Nanobody substitutions against a Saprospirales effector-associated domain-containing protein

A lone arginine sits among the glutamates, aspartates and glutamines of a helical site on this target, an effector-associated domain-containing protein from Saprospirales (the sequence may be just one domain). The binder is a 123-residue nanobody. Every structure and binding effect here comes from computation, and none is measured.

Target: MHLFSAIRDLIERNQIDAALQSMRTLLDNSPLLQEAIHQSARWKDIQSQIRRGAVGHEDANVTKNQIRDGLLGLQEIEEQEQQPAIPGGNREDGCDVSDCGEDL

Starting nanobody: QVQLQESGGGLVQAGGSLRLSCAASERHFSRLSFGWFRQAPGREREFLAQISYNGGTTYYAESVKDRTTISRDNAKNTVYLEMNNLNADDTGIYFCAAVFGNGGGRPSDYRYWGQGTQVTVSS

Structure prediction before any mutation:
Amino acid sequence: MHLFSAIRDLIERNQIDAALQSMRTLLDNSPLLQEAIHQSARWKDIQSQIRRGAVGHEDANVTKNQIRDGLLGLQEIEEQEQQPAIPGGNREDGCDVSDCGEDL
Amino acid sequence: QVQLQESGGGLVQAGGSLRLSCAASERHFSRLSFGWFRQAPGREREFLAQISYNGGTTYYAESVKDRTTISRDNAKNTVYLEMNNLNADDTGIYFCAAVFGNGGGRPSDYRYWGQGTQVTVSS
Repeated sequence: MHLFSAIRDLIERNQIDAALQSMRTLLDNSPLLQEAIHQSARWKDIQSQIRRGAVGHEDANVTKNQIRDGLLGLQEIEEQEQQPAIPGGNREDGCDVSDCGEDL
Repeated sequence: QVQLQESGGGLVQAGGSLRLSCAASERHFSRLSFGWFRQAPGREREFLAQISYNGGTTYYAESVKDRTTISRDNAKNTVYLEMNNLNADDTGIYFCAAVFGNGGGRPSDYRYWGQGTQVTVSS
């Protein structure tokens, strides 16, 4: 939980390089590691395009936001997978993240 | 691994409509965003539309936004593409693509790809 909140804070402050590094540490033993590696590759690619002048600032910011959203999604999945098993299983009005009125 | 299967391609008359489906094998389907791309012969893949994982927010390429709709049905693990008023330039292989979180308009944004379905528009 502490590492999850630290990564969430980095993402909210738009410190994506640090967030990516911390996320890969969090997911080191997770099947989601490959997803985080994919987001790191996207980040490196957009940074390269910026350095070459191949993309404008607004388009680059869109891609950065998409990577940010991807990291938040992976963190949410991993956080759910690490929760202890709860007898009785399902939360009532339980939902996947997309259906809740409140974010889980 | 996420597996994607497109369907609904084939021969379409000019002025007609394209309706494609993309079935996804993934228990975290609601955490995936999806893009539709197409590839005409001798051309690079072209972004058409994207739908987000959260709230189903959509984004369209300017060239097709007036005649294109992307949608998703989380209960059926399926994403759809509808495109109207087709012309010969719409001929190509149409691909469904997916990534956890949101993708954008670049093929490199997406980790998972279907095999593609051929659409041919006759004039």

Numbering runs sequentially along each chain, with no antibody scheme. That arginine is the target's R42. At the start, the binder's CDR3 reaches it along with E35, H38, Q39, Q49, Q66 and L74, while CDR1 meets the target's E76, I77 and E81. All substitutions are in the binder, and each mutant is built on and compared with the best so far, the working design.

1. R106->G + Y112->E. In CDR3, R106 hydrogen-bonds to the target's Q49, and Y112 rests on and hydrogen-bonds to its E35. This mutant should bind far less avidly than the starting design. No reliable pose emerges. A glutamate beside E35 could be repelled, and glycine could loosen the loop, but the two effects can't be separated.

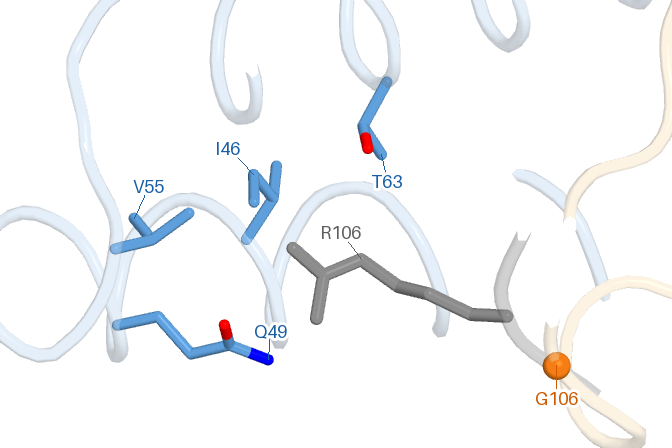
R106->G near the target's I46, Q49 and T63, with the old side chain gray, the new one orange and target residues blue. In every panel, a dashed line is a polar contact in that particular model; the text follows the consensus of the predictions, so the two can differ.

2. D109->L. This CDR3 aspartate lies against the target's R42 and forms a salt bridge with it, while also making a backbone hydrogen bond to H38. The substitution severely compromises predicted affinity. The complex can't be placed with confidence, plausibly because leucine offers the arginine no countercharge.

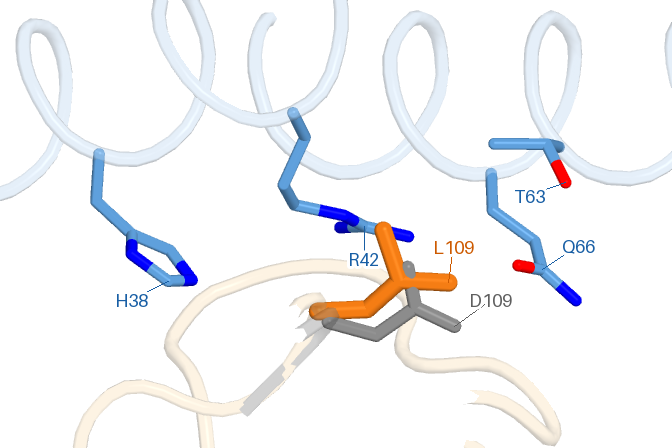
D109->L laid onto the earlier design's pose, by the target's H38, R42 and Q66.

3. R31->Y + N102->G. R31 in CDR1 leans on the target's E76 and I77; N102 in CDR3 touches its Q66 and has a backbone hydrogen bond to R42. My read of the prediction: probably a gain in affinity, and this becomes the working design. Y31 covers the target's G73, E76 and I77 and hydrogen-bonds to E76 and Q80. G102 keeps the R42 bond and pairs backbone to backbone with Q66, and the binder's G103 now bonds to R42 too. A ring may suit the flat spot at G73, and glycine may let the loop settle closer; either could be responsible.

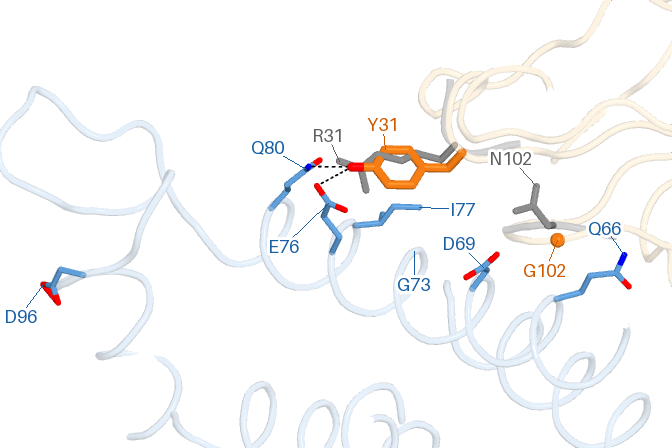
R31->Y + N102->G among the target's Q66, D69, G73, E76, I77 and Q80.

4. F100->Y. This CDR3 ring nestles against the target's E35, L74 and I77, with a backbone hydrogen bond to Q39. The mutant is one to drop, as it is predicted to bind worse. Tyrosine makes the same contacts, so they don't explain the loss.

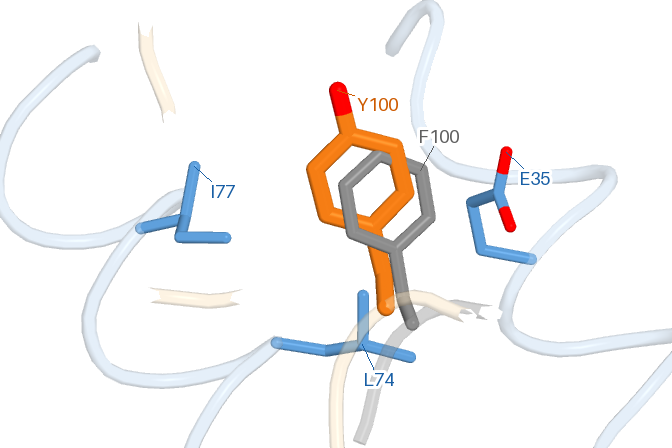
F100->Y against the target's E35, L74 and I77.

5. G101->N. This CDR3 glycine only grazes the target's Q66, D69 and G70. For this binder, the substitution is expected to hinder binding badly. Asparagine presses on the target's G70 and L74, and the neighboring F100 loses its backbone bond to Q39. There seems to be no room for a side chain without displacing the loop.

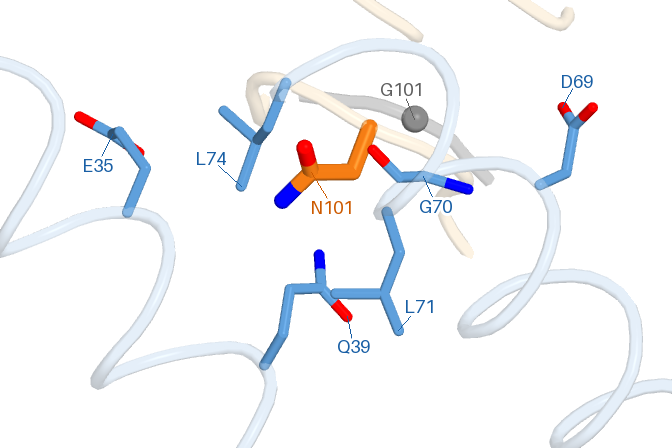
G101->N near the target's Q39, D69, G70 and L74.

6. H28->N + Y31->R. In CDR1, H28 now rests on the target's I77 and hydrogen-bonds to E81, while Y31 spans G73, E76 and I77 and bonds to E76 and Q80. The computed verdict is destabilizing for binding. Both new residues still touch I77, and R31 forms a salt bridge with E76, but the contacts with G73, Q80 and E81 go. The new charge pair apparently can't cover those combined losses.

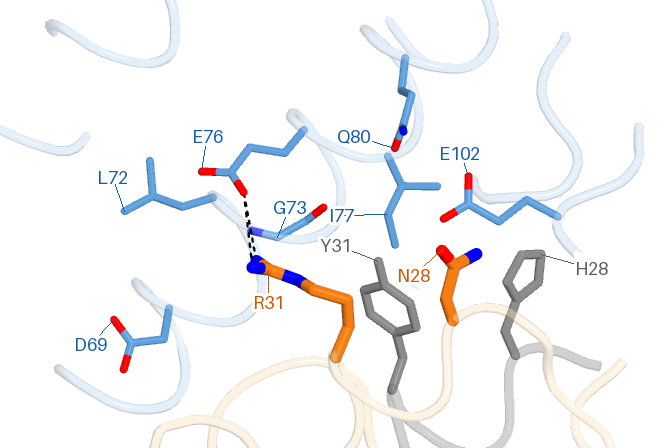
H28->N + Y31->R by the target's G73, E76, I77 and Q80.

7. H28->R. This time the histidine that meets the target's I77 and E81 changes alone. The binder should hold the target less avidly than the working design does. Arginine merely brushes the target's L32, I77 and E81, forming no salt bridge. The binder's R111 picks up Q34, but Y31 loses G73 and its E76 hydrogen bond, and F100 loses L74. The compact histidine may help seat both rings.

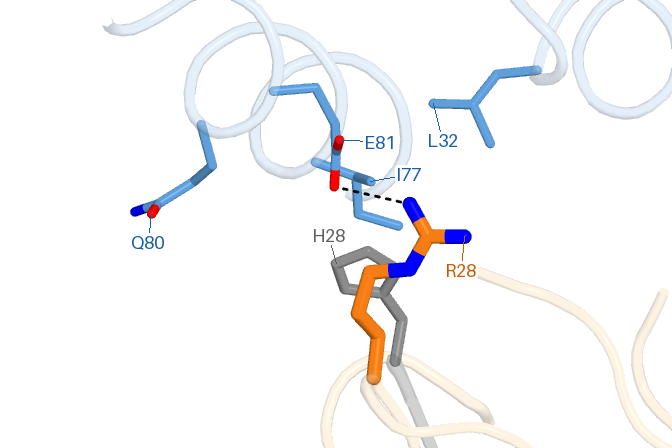
H28->R near the target's L32, I77 and E81.

8. V99->D + G101->N. Both CDR3 residues make only glancing contact, V99 with the target's H38, Q39 and R42, and G101 with its Q66, D69 and G70. The pair sharply compromises modelled affinity. There is no trustworthy pose to inspect. G101->N is very damaging by itself, so this says little about aspartate at 99.

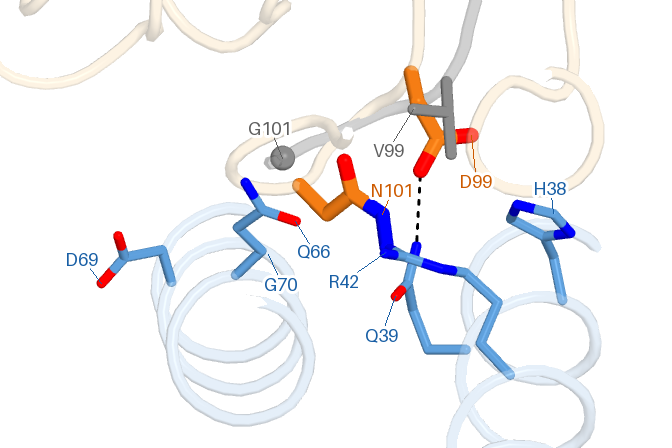
V99->D + G101->N near the target's H38, Q39, R42, Q66, D69 and G70.

9. H28->P. Again the starting point is the histidine lying on the target's I77 and bonded to E81. I read the prediction as a probable loss in affinity. Proline finds no stable contact, and the binder's R27 loses its salt bridge to E81, perhaps because the constrained backbone reshapes CDR1.

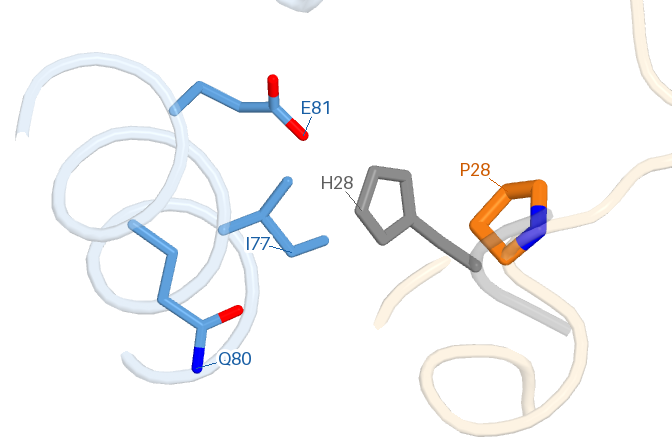
H28->P near the target's I77, Q80 and E81.

10. Y53->R. This CDR2 tyrosine lies against the target's D69. The mutant is a keeper, predicted to bind better, and becomes the working design. R53 forms a salt bridge with D69, although the binder's G103 gives up its bond to R42. A polar partner probably suits that carboxylate better than an aromatic ring does.

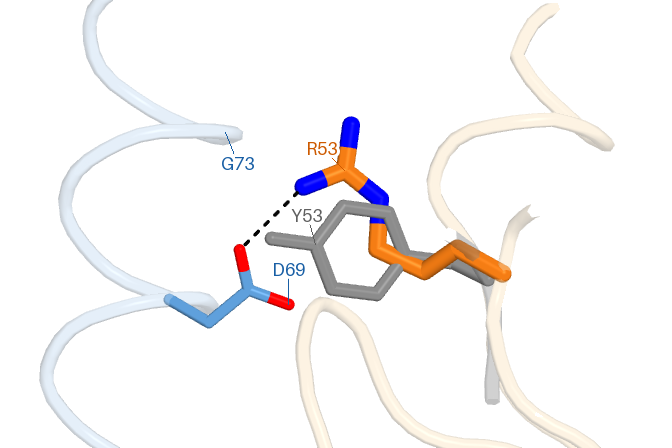
Y53->R beside the target's D69 and G73.

11. R53->N + R106->S. R53 has its salt bridge to the target's D69, and R106 at this stage has one to D45, plus a hydrogen bond to Q49. For this binder, the pair is predicted to be roughly binding-neutral, so both arginines stay. N53 hydrogen-bonds to D69, while S106 makes no lasting contact. Unless the effects cancel, a neutral hydrogen bond serves at 53 and the R106 contacts are dispensable.

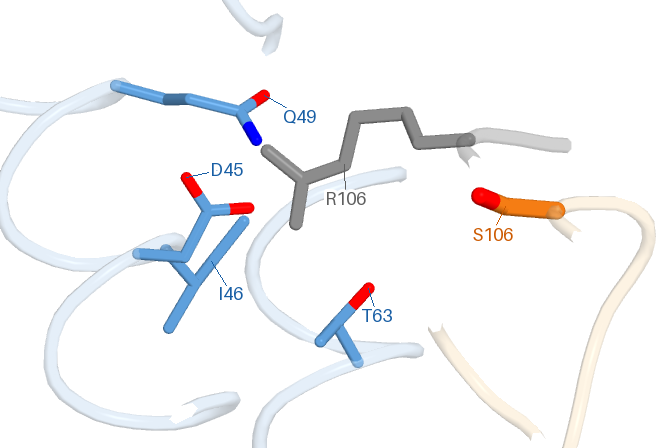
R106->S near the target's D45, I46, Q49 and T63.

12. Y112->I. This CDR3 tyrosine sits on the target's E35 and hydrogen-bonds to it. The computed verdict is stabilizing for binding, and the mutant takes over as the working design. Yet isoleucine hardly reaches E35, and the binder's H28 and Y31 lose their hydrogen bonds to E81 and Q80, respectively. The contacts don't account for the gain, though a beta-branched residue might steady the base of the loop.

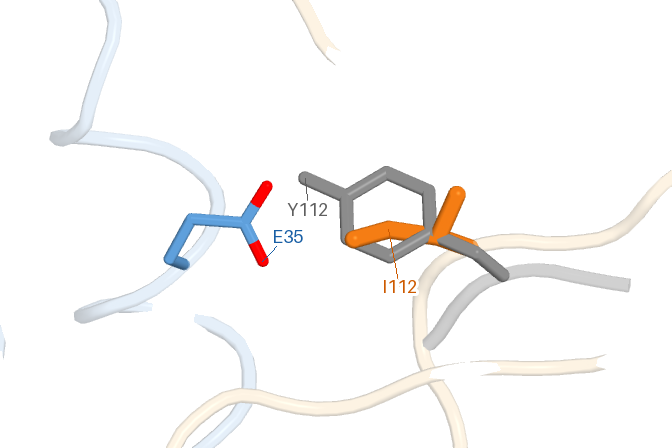
Y112->I next to the target's E35.

13. D109->P. The aspartate still has its salt bridge to the target's R42 and its backbone bond to H38. This mutant should bind much less avidly than the working design. Proline keeps the H38 bond and touches R42, but can't pair with its charge. The binder's G102 and G103 lose their bonds to Q66, and G102 trades R42 for D69, while I112 settles on E35. As with leucine, the missing charge is a likely cause, and here the loop tip appears to slip too.

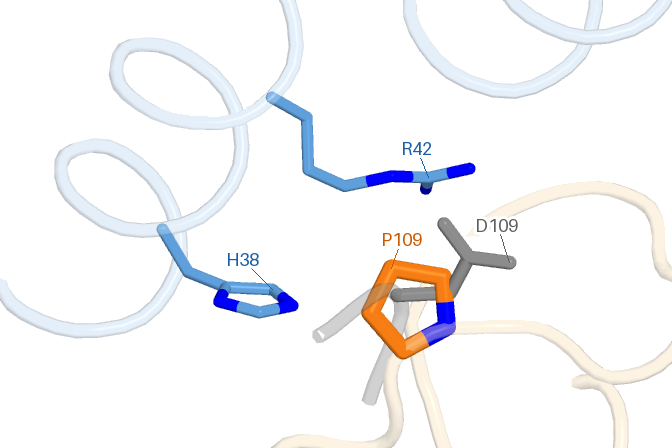
D109->P beside the target's H38 and R42.

14. F100->Y. The substitution returns, now alongside R53 and I112, with phenylalanine still on the target's E35, L74 and I77 and backbone-bonded to Q39. It is predicted to leave affinity about the same, and F100 stays. The contacts are again unchanged. The hydroxyl seems to add nothing in either background, and why it costs something only in the earlier one is unclear.

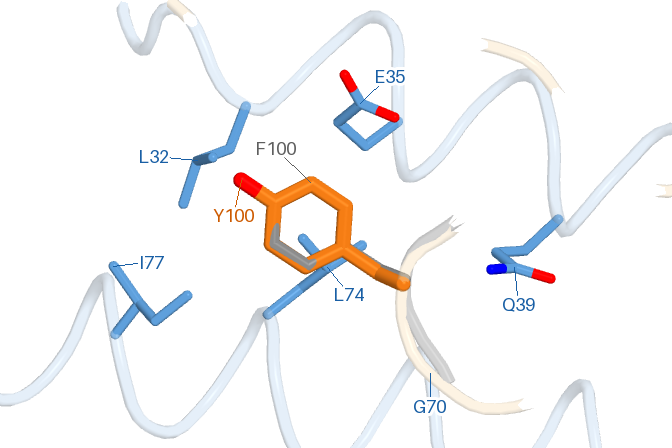
F100->Y among the target's L32, E35, Q39, L74 and I77.

15. R111->S. This CDR3 arginine lies along the target's Q34, E35 and H38, with a salt bridge to E35. Going by the prediction, there is probably no real difference, so R111 is retained. Serine hydrogen-bonds to E35 and touches H38, and the binder's I112 moves onto E35. Those contacts may be enough to replace the salt bridge.

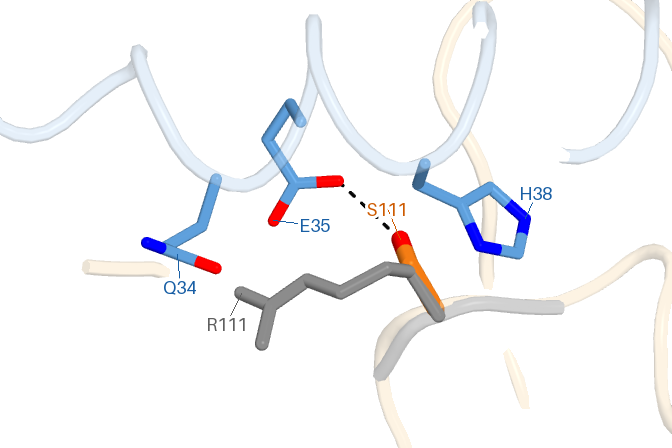
R111->S by the target's Q34, E35 and H38.

16. G101->S. The glycine skimming the target's Q66, D69 and G70 gets a small side chain. This one is a drop, expected to bind far worse. Serine touches and hydrogen-bonds to D69, but the binder's G102 loses its backbone pairing with Q66. As with asparagine, a new contact comes at the expense of a neighbor's backbone bond, suggesting that the loop needs glycine's size or flexibility.

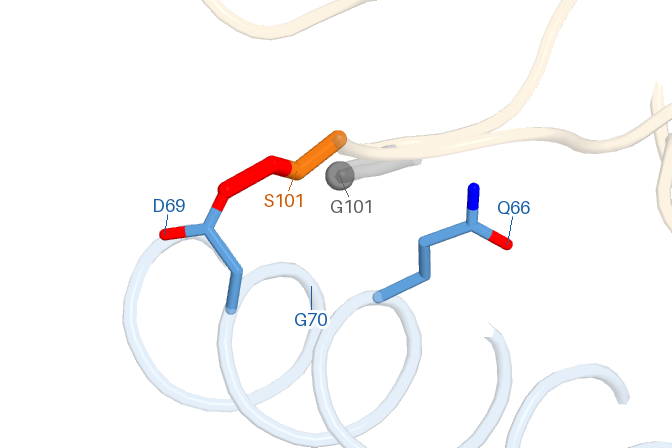
G101->S near the target's Q66, D69 and G70.

17. Y110->T. This CDR3 tyrosine has only a faint contact with the target's H38. For this binder, the substitution is predicted to hinder binding greatly. Threonine's contact with H38 is just as faint, so the interface offers no explanation. The ring may instead brace CDR3 within the nanobody.

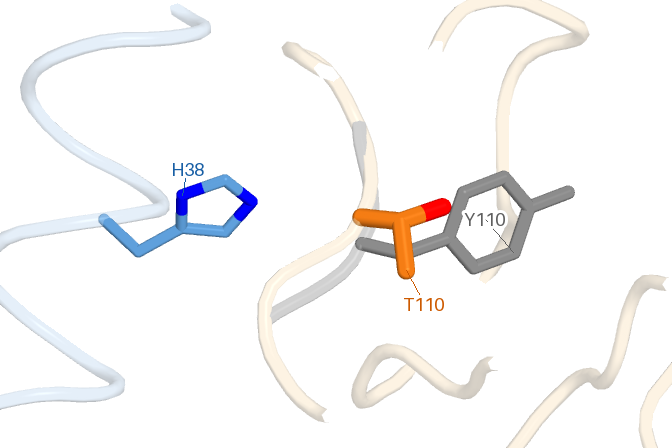
Y110->T near the target's H38, with the old binder laid onto the new pose.

The best design overall is mutant 12, carrying R31->Y + Y53->R + N102->G + Y112->I. It is predicted to bind far better than the start, with a confidently modelled interface.

Final nanobody: QVQLQESGGGLVQAGGSLRLSCAASERHFSYLSFGWFRQAPGREREFLAQISRNGGTTYYAESVKDRTTISRDNAKNTVYLEMNNLNADDTGIYFCAAVFGGGGGRPSDYRIWGQGTQVTVSS

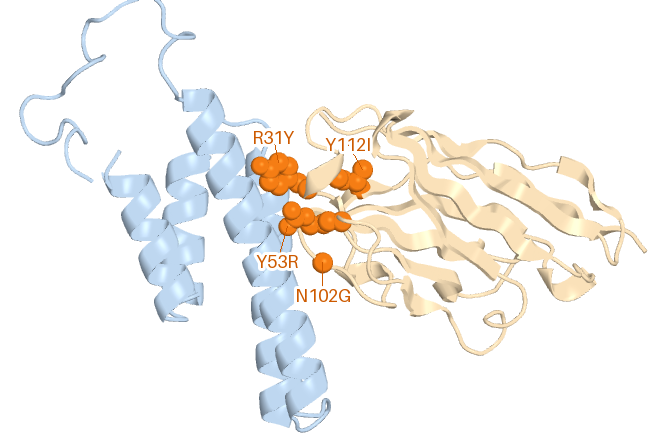
The final complex, with the target pale blue, the binder pale orange and side chains that differ from the start as orange spheres.

So what does this target want? The predictions favor a CDR3 that lies close against the helices, with aspartate at binder position 109 to pair with the target's R42. Glycine at 101 appears to preserve the backbone hydrogen bonds from binder residues 100 and 102 to the target's Q39 and Q66. Around the target's G73, L74 and I77, they favor rings: F100, H28 and Y31, though Y31 and G102 are only ever introduced together.

The predictions also favor arginine at binder position 53 facing the target's D69 (asparagine may do), isoleucine over tyrosine at 112, and keeping Y110 despite its slight contact. The arginines at 106 and 111 look replaceable by serine. They argue against any side chain at 101, an uncharged hydrophobic residue at 109, arginine or proline at 28 and, more tentatively, an acid at 112 beside the target's E35.